User: The target is Activator of Hsp90 ATPase homolog 1-like protein, possibly a single domain of it: MGAARALELRAVTVDGLVEVVPYVDGRSLVDVVGRFESARGYSPAGAYGGLVPAFFRYGDAAHQWYGRGRVPAGGRAWVLACDCHEAGCWPFEVAVDADTTTVTWRDLTQPFRPEWDYSALGPFTFDRAQYDDAVRAVAHLFG

The starting design is a 72-residue minibinder: NAELVEKVRRRVLAELGDRALALLAARLYDSAADNGRNPEEMALRLARGPGMDPEDMRTIARILREVVEEAA

Here is the predicted structure of the unmutated complex.
């Protein structure tokens, strides 16, 4: 297994809205994914923002970070939203594999471009306890 | 392009009476312009997806198409 990464979920305010943006090893996931897409000539590249709790209508967000949400189903989660703030418009999707020691984001996908290949970007493996702390820190924003 | 964004917002508000949907439609227009995408198609994707009323999204899609066509 590769080395565990550090997850941080940061609440930032953009144009008066709170976005929850994942940071992996201190780098914004929006930037990480956007740069990857640009390097591959994918278009549009980087059309994301963080999840916007005020507009999140896809079930229990606390469960989603563990792949137990209803949308997306099947052990998957949306970890970024469209830069329009509506997650369902242009989400970044991962399969979530959680056990007692780790959480892994794998099978990274832009659902509206299934041919875009993210295999060189992921998987991302996190320490479970550190992941839980990150999720707990923002749980109150999702209500 | 702020004028067209506001036109979208006003038309959706007038037809659906829902401020949140009107703002969403305006944001779809703005994001589509920024990313070289078709805003009608974005709304239609939401109509087929979970979490949105399909009739509302189809109305938004039509308004987006009309505003784009009028600006052409």

What does the site look like?

Model: It consists mostly of target loops. The binder's second and third helices meet a stretch from Asp83 to Trp90, where the acidic Asp83 and Glu86 lie among the small residues Cys84, Gly88 and Cys89. The target's Pro44, Arg57 and Phe112 also make contact. All structures and binding effects discussed here are inferred by computation, not measured. Each mutant is compared with the template, meaning the best design so far.

User: What does lysine in place of the binder's Leu46 do?

Model: It is predicted to destabilize the complex. Leu46, on the third helix, rests against the target's Glu86, Gly88 and Cys89. The mutant cannot be placed reliably, so its contacts are unknown, but a flexible, charged chain is plausibly a poor substitute for compact hydrophobic packing.

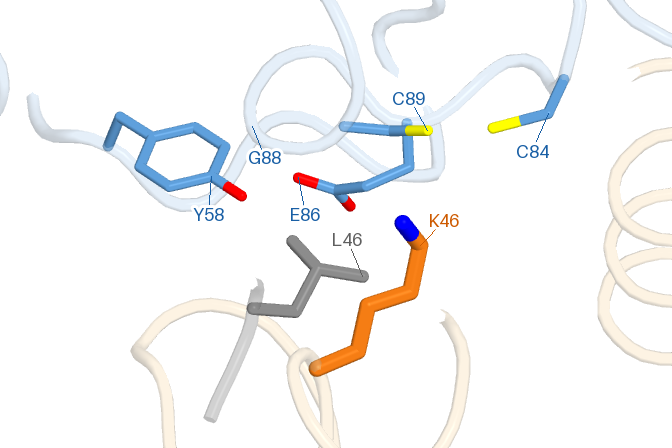
Lysine (orange) in place of Leu46 (gray), with target residues including Glu86, Gly88 and Cys89 in blue. These views use one predicted model apiece and draw its polar contacts as dashes; the text follows the consensus of the predictions, so the two can differ.

User: And tyrosine in place of Ser31?

Model: Predicted affinity falls. Ser31, on the second helix, hydrogen-bonds to the target's Asp83 and touches Cys84. No dependable arrangement emerges for the mutant. Tyrosine keeps a hydroxyl, but carries it on a large ring that probably does not fit so close to the target.

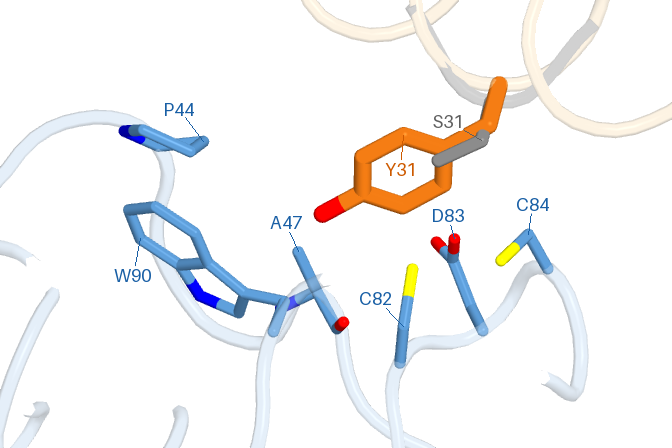
Tyrosine in place of Ser31, overlaid on the template's pose, near target Pro44, Asp83, Cys84 and Trp90.

User: What about asparagine in place of Ser31?

Model: This is predicted to be deleterious too, and the binding geometry is again uncertain. Asparagine can form hydrogen bonds, so polarity alone seems insufficient. The bond to the target's Asp83 may depend on serine's short reach.

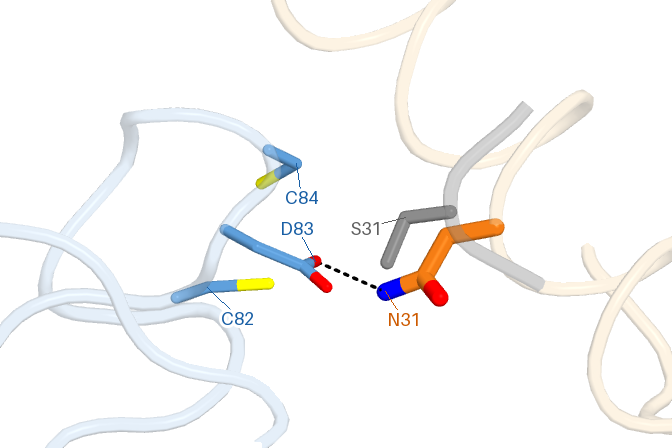
Asparagine in place of Ser31, with target Cys82, Asp83 and Cys84.

User: How does phenylalanine in place of Arg27 fare?

Model: The mutation is predicted to destabilize the complex. Arg27 extends from the second helix along the target's Cys84 and His85, whereas the mutant has no well-defined position. A rigid, nonpolar ring may be unable to follow this loop as arginine does, and it removes a positive charge near an acidic region.

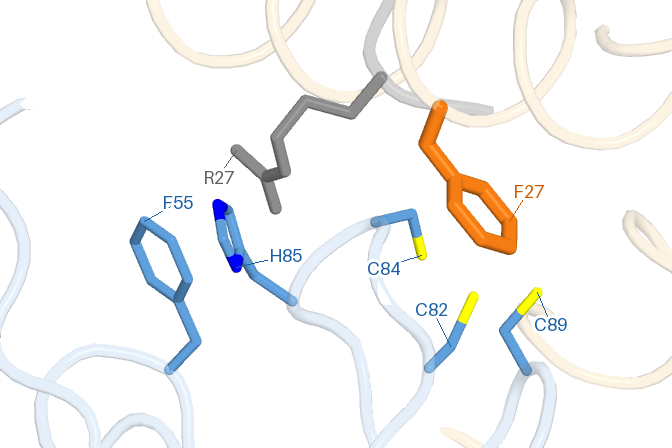
Phenylalanine in place of Arg27, overlaid on the template's pose, near target Phe55, Cys84 and His85.

User: What happens with aspartate in place of Gly51?

Model: Predicted affinity falls. Gly51 lies in a binder loop and only grazes the target's Arg57. Aspartate could in principle pair with that arginine, but the mutant yields no trustworthy model of the complex. The loop may need glycine's small size or backbone freedom.

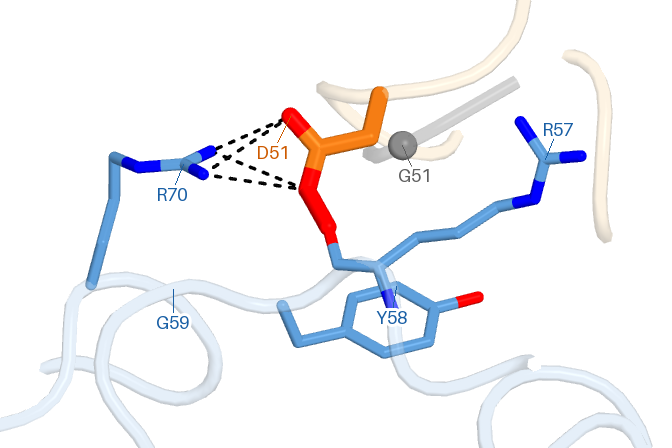
Aspartate in place of Gly51, with target Arg57, Tyr58, Gly59 and Arg70.

User: And arginine in place of Asp34?

Model: This is predicted to stabilize the complex, and the mutant becomes the template. Asp34, on the second helix, has no lasting contact with the target. Arginine forms a salt bridge with the target's Asp83 and a hydrogen bond to its backbone, and the binder shifts position. Offering Asp83 a long, oppositely charged partner is the likely advantage.

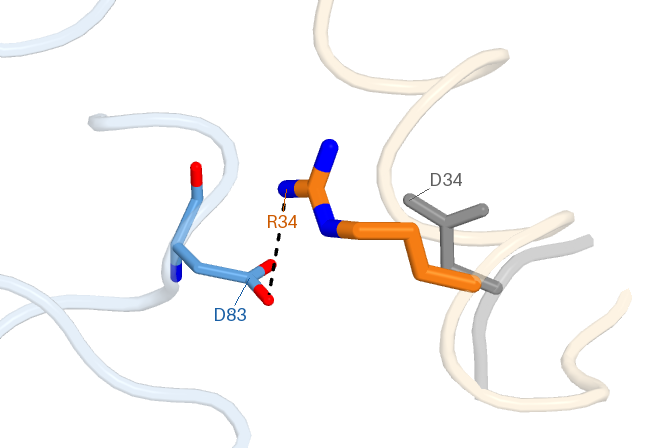
Arginine in place of Asp34, with target Asp83.

User: What does tyrosine in place of Leu46 do?

Model: Predicted affinity falls sharply. Leucine's fit against the target's Glu86, Gly88 and Cys89 gives way to a complex with no reliable geometry. Packing against a glycine means lying close to the target's backbone, which may leave little room for an aromatic ring.

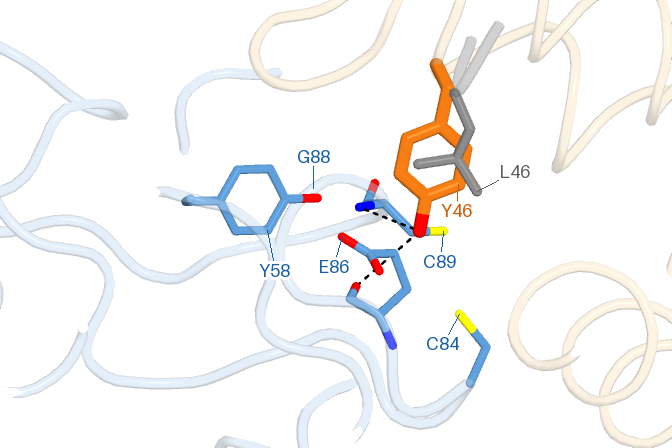
Tyrosine in place of Leu46, with target Tyr58, Glu86, Gly88 and Cys89.

User: How about tryptophan in place of Met52?

Model: It is predicted to be beneficial, and it joins Arg34 in the template. Met52, in a binder loop, leans on the target's Arg57. Tryptophan keeps that contact and adds both packing and a hydrogen bond with Glu86, probably because it combines a broad ring with an NH donor. Elsewhere, binder Pro50 now meets target Tyr58, while binder Arg45 comes near target Arg113, a potentially repulsive pairing.

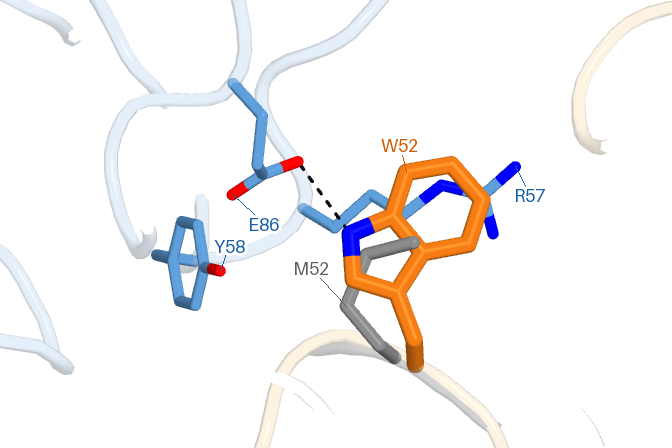
Tryptophan in place of Met52, with target Arg57, Tyr58 and Glu86.

User: And phenylalanine in place of Leu46?

Model: That is predicted to be strongly deleterious. The ring still touches the target's Glu86 and Cys89 but loses Gly88, and binder Arg37 loses its contact with target Pro44. Together with the tyrosine mutant, this suggests that the ring itself fits badly, with or without a hydroxyl.

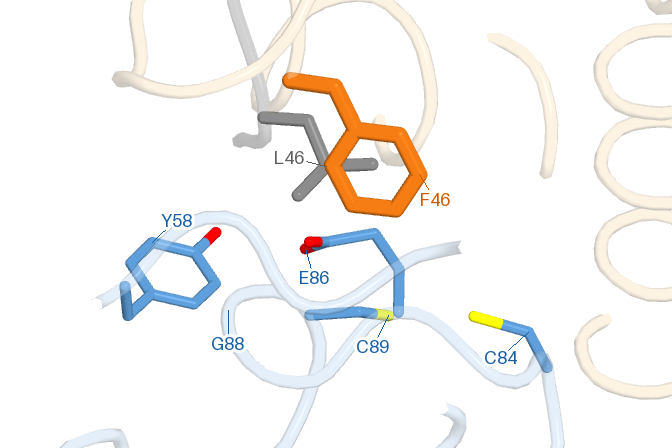
Phenylalanine in place of Leu46, with target Tyr58, Glu86, Gly88 and Cys89.

User: What about glutamate in place of Arg34?

Model: Predicted affinity falls steeply. The salt bridge and backbone hydrogen bond to the target's Asp83 disappear, and a negative charge now sits beside that aspartate. Attraction apparently turns into repulsion, which supports charge pairing as the role of this position.

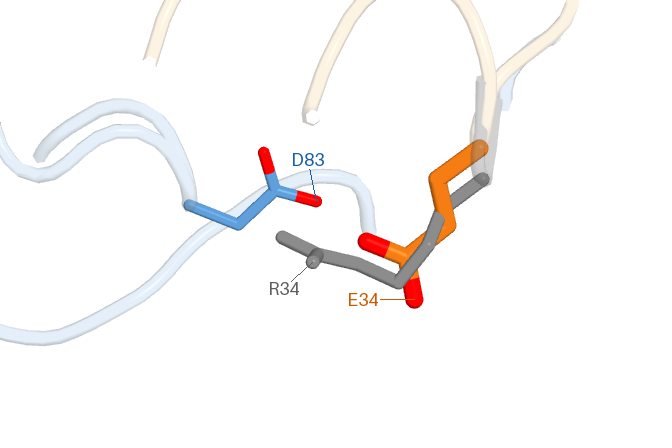
Glutamate in place of Arg34, with target Asp83.

User: How does tyrosine in place of Arg37 fare?

Model: It is predicted to destabilize the complex severely. Arg37, in the loop between the second and third helices, lies against the target's Pro44 and Trp90, and tyrosine does the same. Binder Arg45 is no longer close to target Arg113, which should hardly hurt. The contacts do not explain this result.

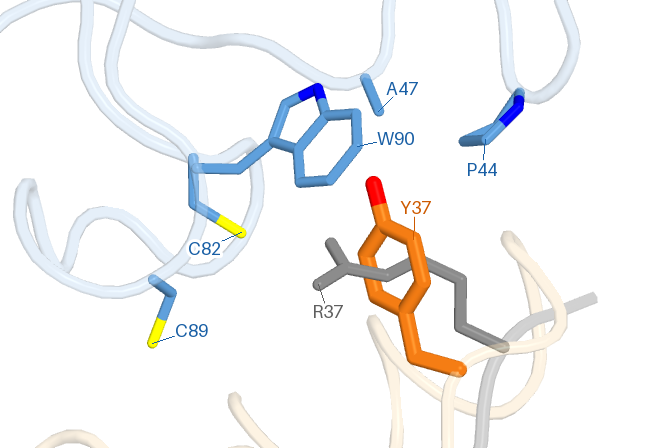
Tyrosine in place of Arg37, with target Pro44, Ala47, Cys89 and Trp90.

User: What happens with methionine in place of Leu46?

Model: The mutation is predicted to be deleterious. Methionine retains the target's Glu86 and Cys89 but misses Gly88, and the separation of binder Arg45 from target Arg113 does not compensate. Since methionine is also hydrophobic and similar in size, leucine's branched shape appears to matter.

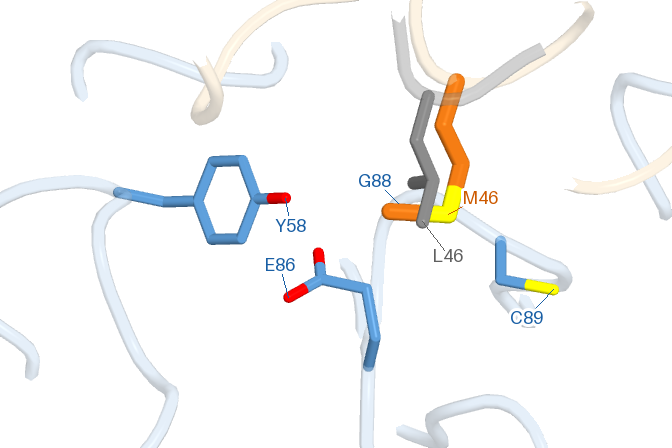
Methionine in place of Leu46, with target Tyr58, Glu86, Gly88 and Cys89.

User: And lysine in place of Trp52?

Model: Predicted affinity falls a long way. Lysine touches the target's Glu86 and forms a salt bridge where tryptophan has a hydrogen bond, but it gives up the packing against Arg57. Binder Arg27 also gains contact with target Phe55, and binder Arg45 moves clear of target Arg113. A charge pair seemingly cannot replace the broad ring, and the target's positive Arg57 may be an unwelcome neighbor for lysine.

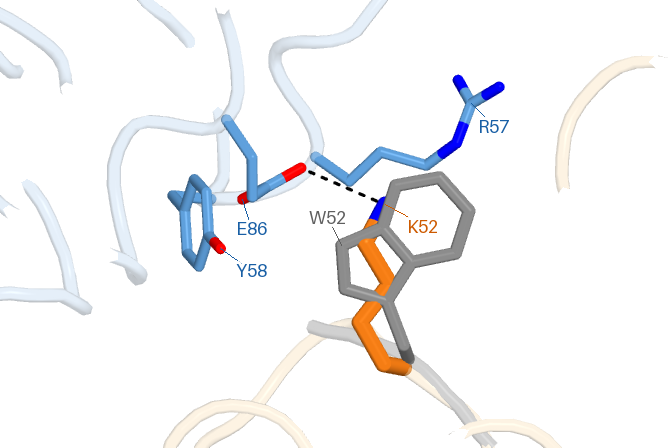
Lysine in place of Trp52, with target Arg57, Tyr58 and Glu86.

User: What does phenylalanine in place of Arg37 do?

Model: It is predicted to be neutral, so the template keeps arginine. Phenylalanine preserves the packing against the target's Pro44 and Trp90 and adds Ala47, while binder Arg27 reaches target Phe55. A positive charge therefore looks dispensable here. Tyrosine's difficulty may lie in its extra hydroxyl, although no contact shows this.

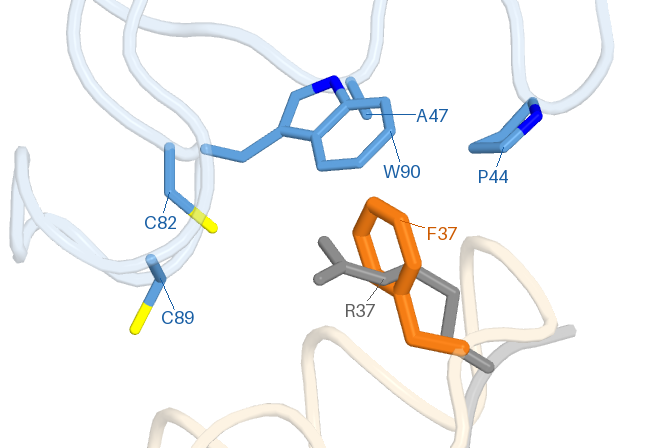
Phenylalanine in place of Arg37, with target Pro44, Ala47, Cys89 and Trp90.

User: How about phenylalanine in place of Leu23?

Model: Predicted affinity rises, and the mutation is carried forward with Arg34 and Trp52. Leu23, on the second helix, touches only the target's Phe55, while phenylalanine also reaches Leu17 and His85. Two hydrogen bonds are lost, from binder Arg27 to target His85 and from binder Arg45 to the backbone of target Cys89. Wider coverage of this hydrophobic and aromatic patch presumably outweighs them.

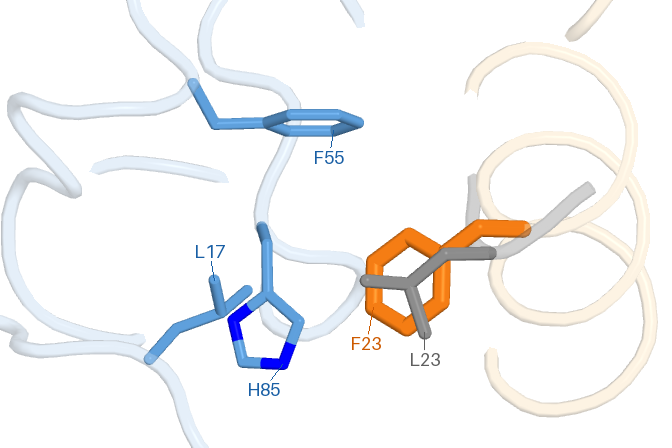
Phenylalanine in place of Leu23, with target Leu17, Phe55 and His85.

User: And arginine in place of Asp30?

Model: Predicted affinity is about unchanged, and the template keeps Asp30. This second-helix aspartate makes no consistent contact, whereas arginine forms a salt bridge with the target's Asp15. The same substitution helps at position 34, but here the attraction may only just repay the cost of shedding water and holding a long side chain still.

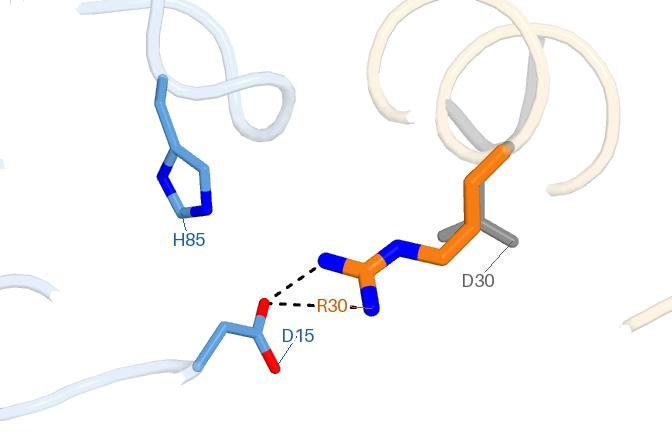
Arginine in place of Asp30, with target Asp15 and His85.

User: What about asparagine in place of Gly51?

Model: This is predicted to be deleterious. In the current template, Gly51 hydrogen-bonds through its backbone to the target's Arg57. Asparagine instead lies against Arg57 and Tyr58 and hydrogen-bonds to Glu86 and the backbone of Phe55, while binder Leu24 loses touch with target Glu86. As with aspartate, adding a side chain may disturb the loop by more than any new contacts are worth.

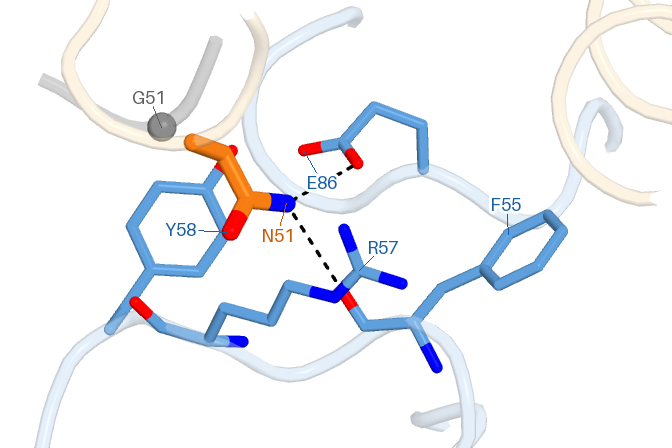
Asparagine in place of Gly51, with target Phe55, Arg57, Tyr58 and Glu86.

User: How does methionine in place of Leu24 fare?

Model: It is predicted to destabilize the complex greatly. Leu24, on the second helix, sits against the target's Phe55 and Glu86, and methionine holds on to neither. Binder Asn35 also loses target Ala47, and binder Gly51 loses its backbone bond to target Arg57. Leucine may therefore help seat other parts of the interface.

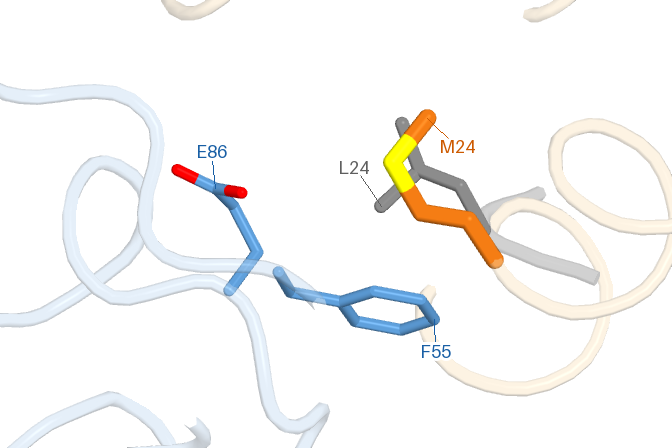
Methionine in place of Leu24, with target Phe55 and Glu86.

User: And tyrosine in place of Leu24?

Model: Predicted affinity falls sharply. Tyrosine keeps the target's Glu86 but exchanges Phe55 for Cys84. Binder Arg27 and Ser31 gain packing against target Asp15 and Asp83, respectively, yet binder Phe23 loses target His85, binder Leu28 loses target Cys84, and the bond from binder Gly51 to target Arg57 breaks. The larger ring probably pushes its neighbors out of position.

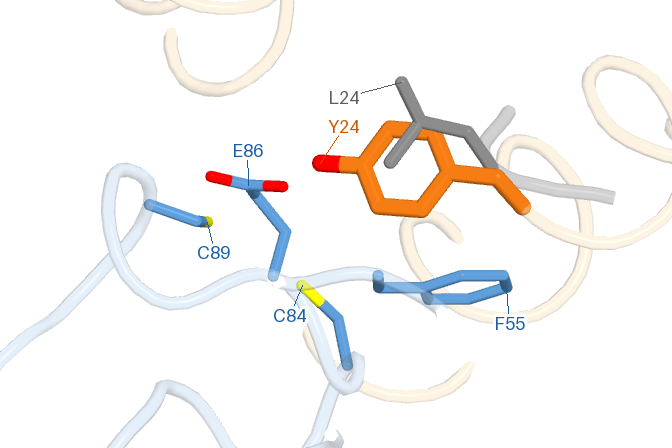
Tyrosine in place of Leu24, with target Phe55, Cys84, Glu86 and Cys89.

User: Which design comes out best overall?

Model: It is the one with phenylalanine in place of Leu23, arginine in place of Asp34 and tryptophan in place of Met52. Its predicted affinity is far above that of the starting design, and its interface is modelled with confidence.

Its sequence is: NAELVEKVRRRVLAELGDRALAFLAARLYDSAARNGRNPEEMALRLARGPGWDPEDMRTIARILREVVEEAA

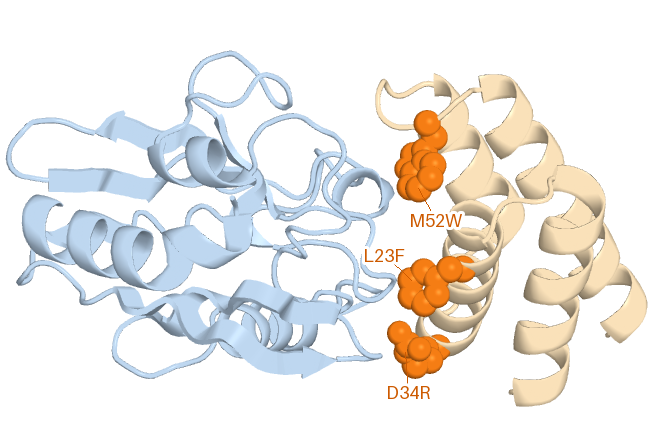
The whole final complex, with the target pale blue, the binder pale orange, and the changed side chains Phe23, Arg34 and Trp52 as orange spheres.

User: So what does this target want from a binder?

Model: The predictions favor polar partners around the target's Asp83: a small serine at binder position 31, a positive arginine at 34, and a hydrogen bond from Asn35. They favor aromatic rings at two positions, with Phe23 covering the target's Leu17, Phe55 and His85, and Trp52 lying against its Phe55, Arg57 and Glu86. Binder Arg27 is preferred to phenylalanine and, in the best design, pairs with target Asp15.

Elsewhere, shape seems to count most. The predictions favor leucine at 24, against the target's Phe55 and Glu86, leucine at 46, against its Glu86, Gly88 and Cys89, and glycine at 51. Position 37 accepts arginine or phenylalanine over the target's Pro44 and Trp90. Binder Leu28, Asn35, Met42, Arg45 and Pro50 are all in the interface, but no mutant tests them.

The predictions disfavor rings or methionine at 24 and 46, lysine at 46 or 52, larger residues at 31 or 51, a negative charge at 34, and tyrosine at 37. They also suggest that an extra salt bridge or hydrogen bond is not worth having if it costs packing that already fits.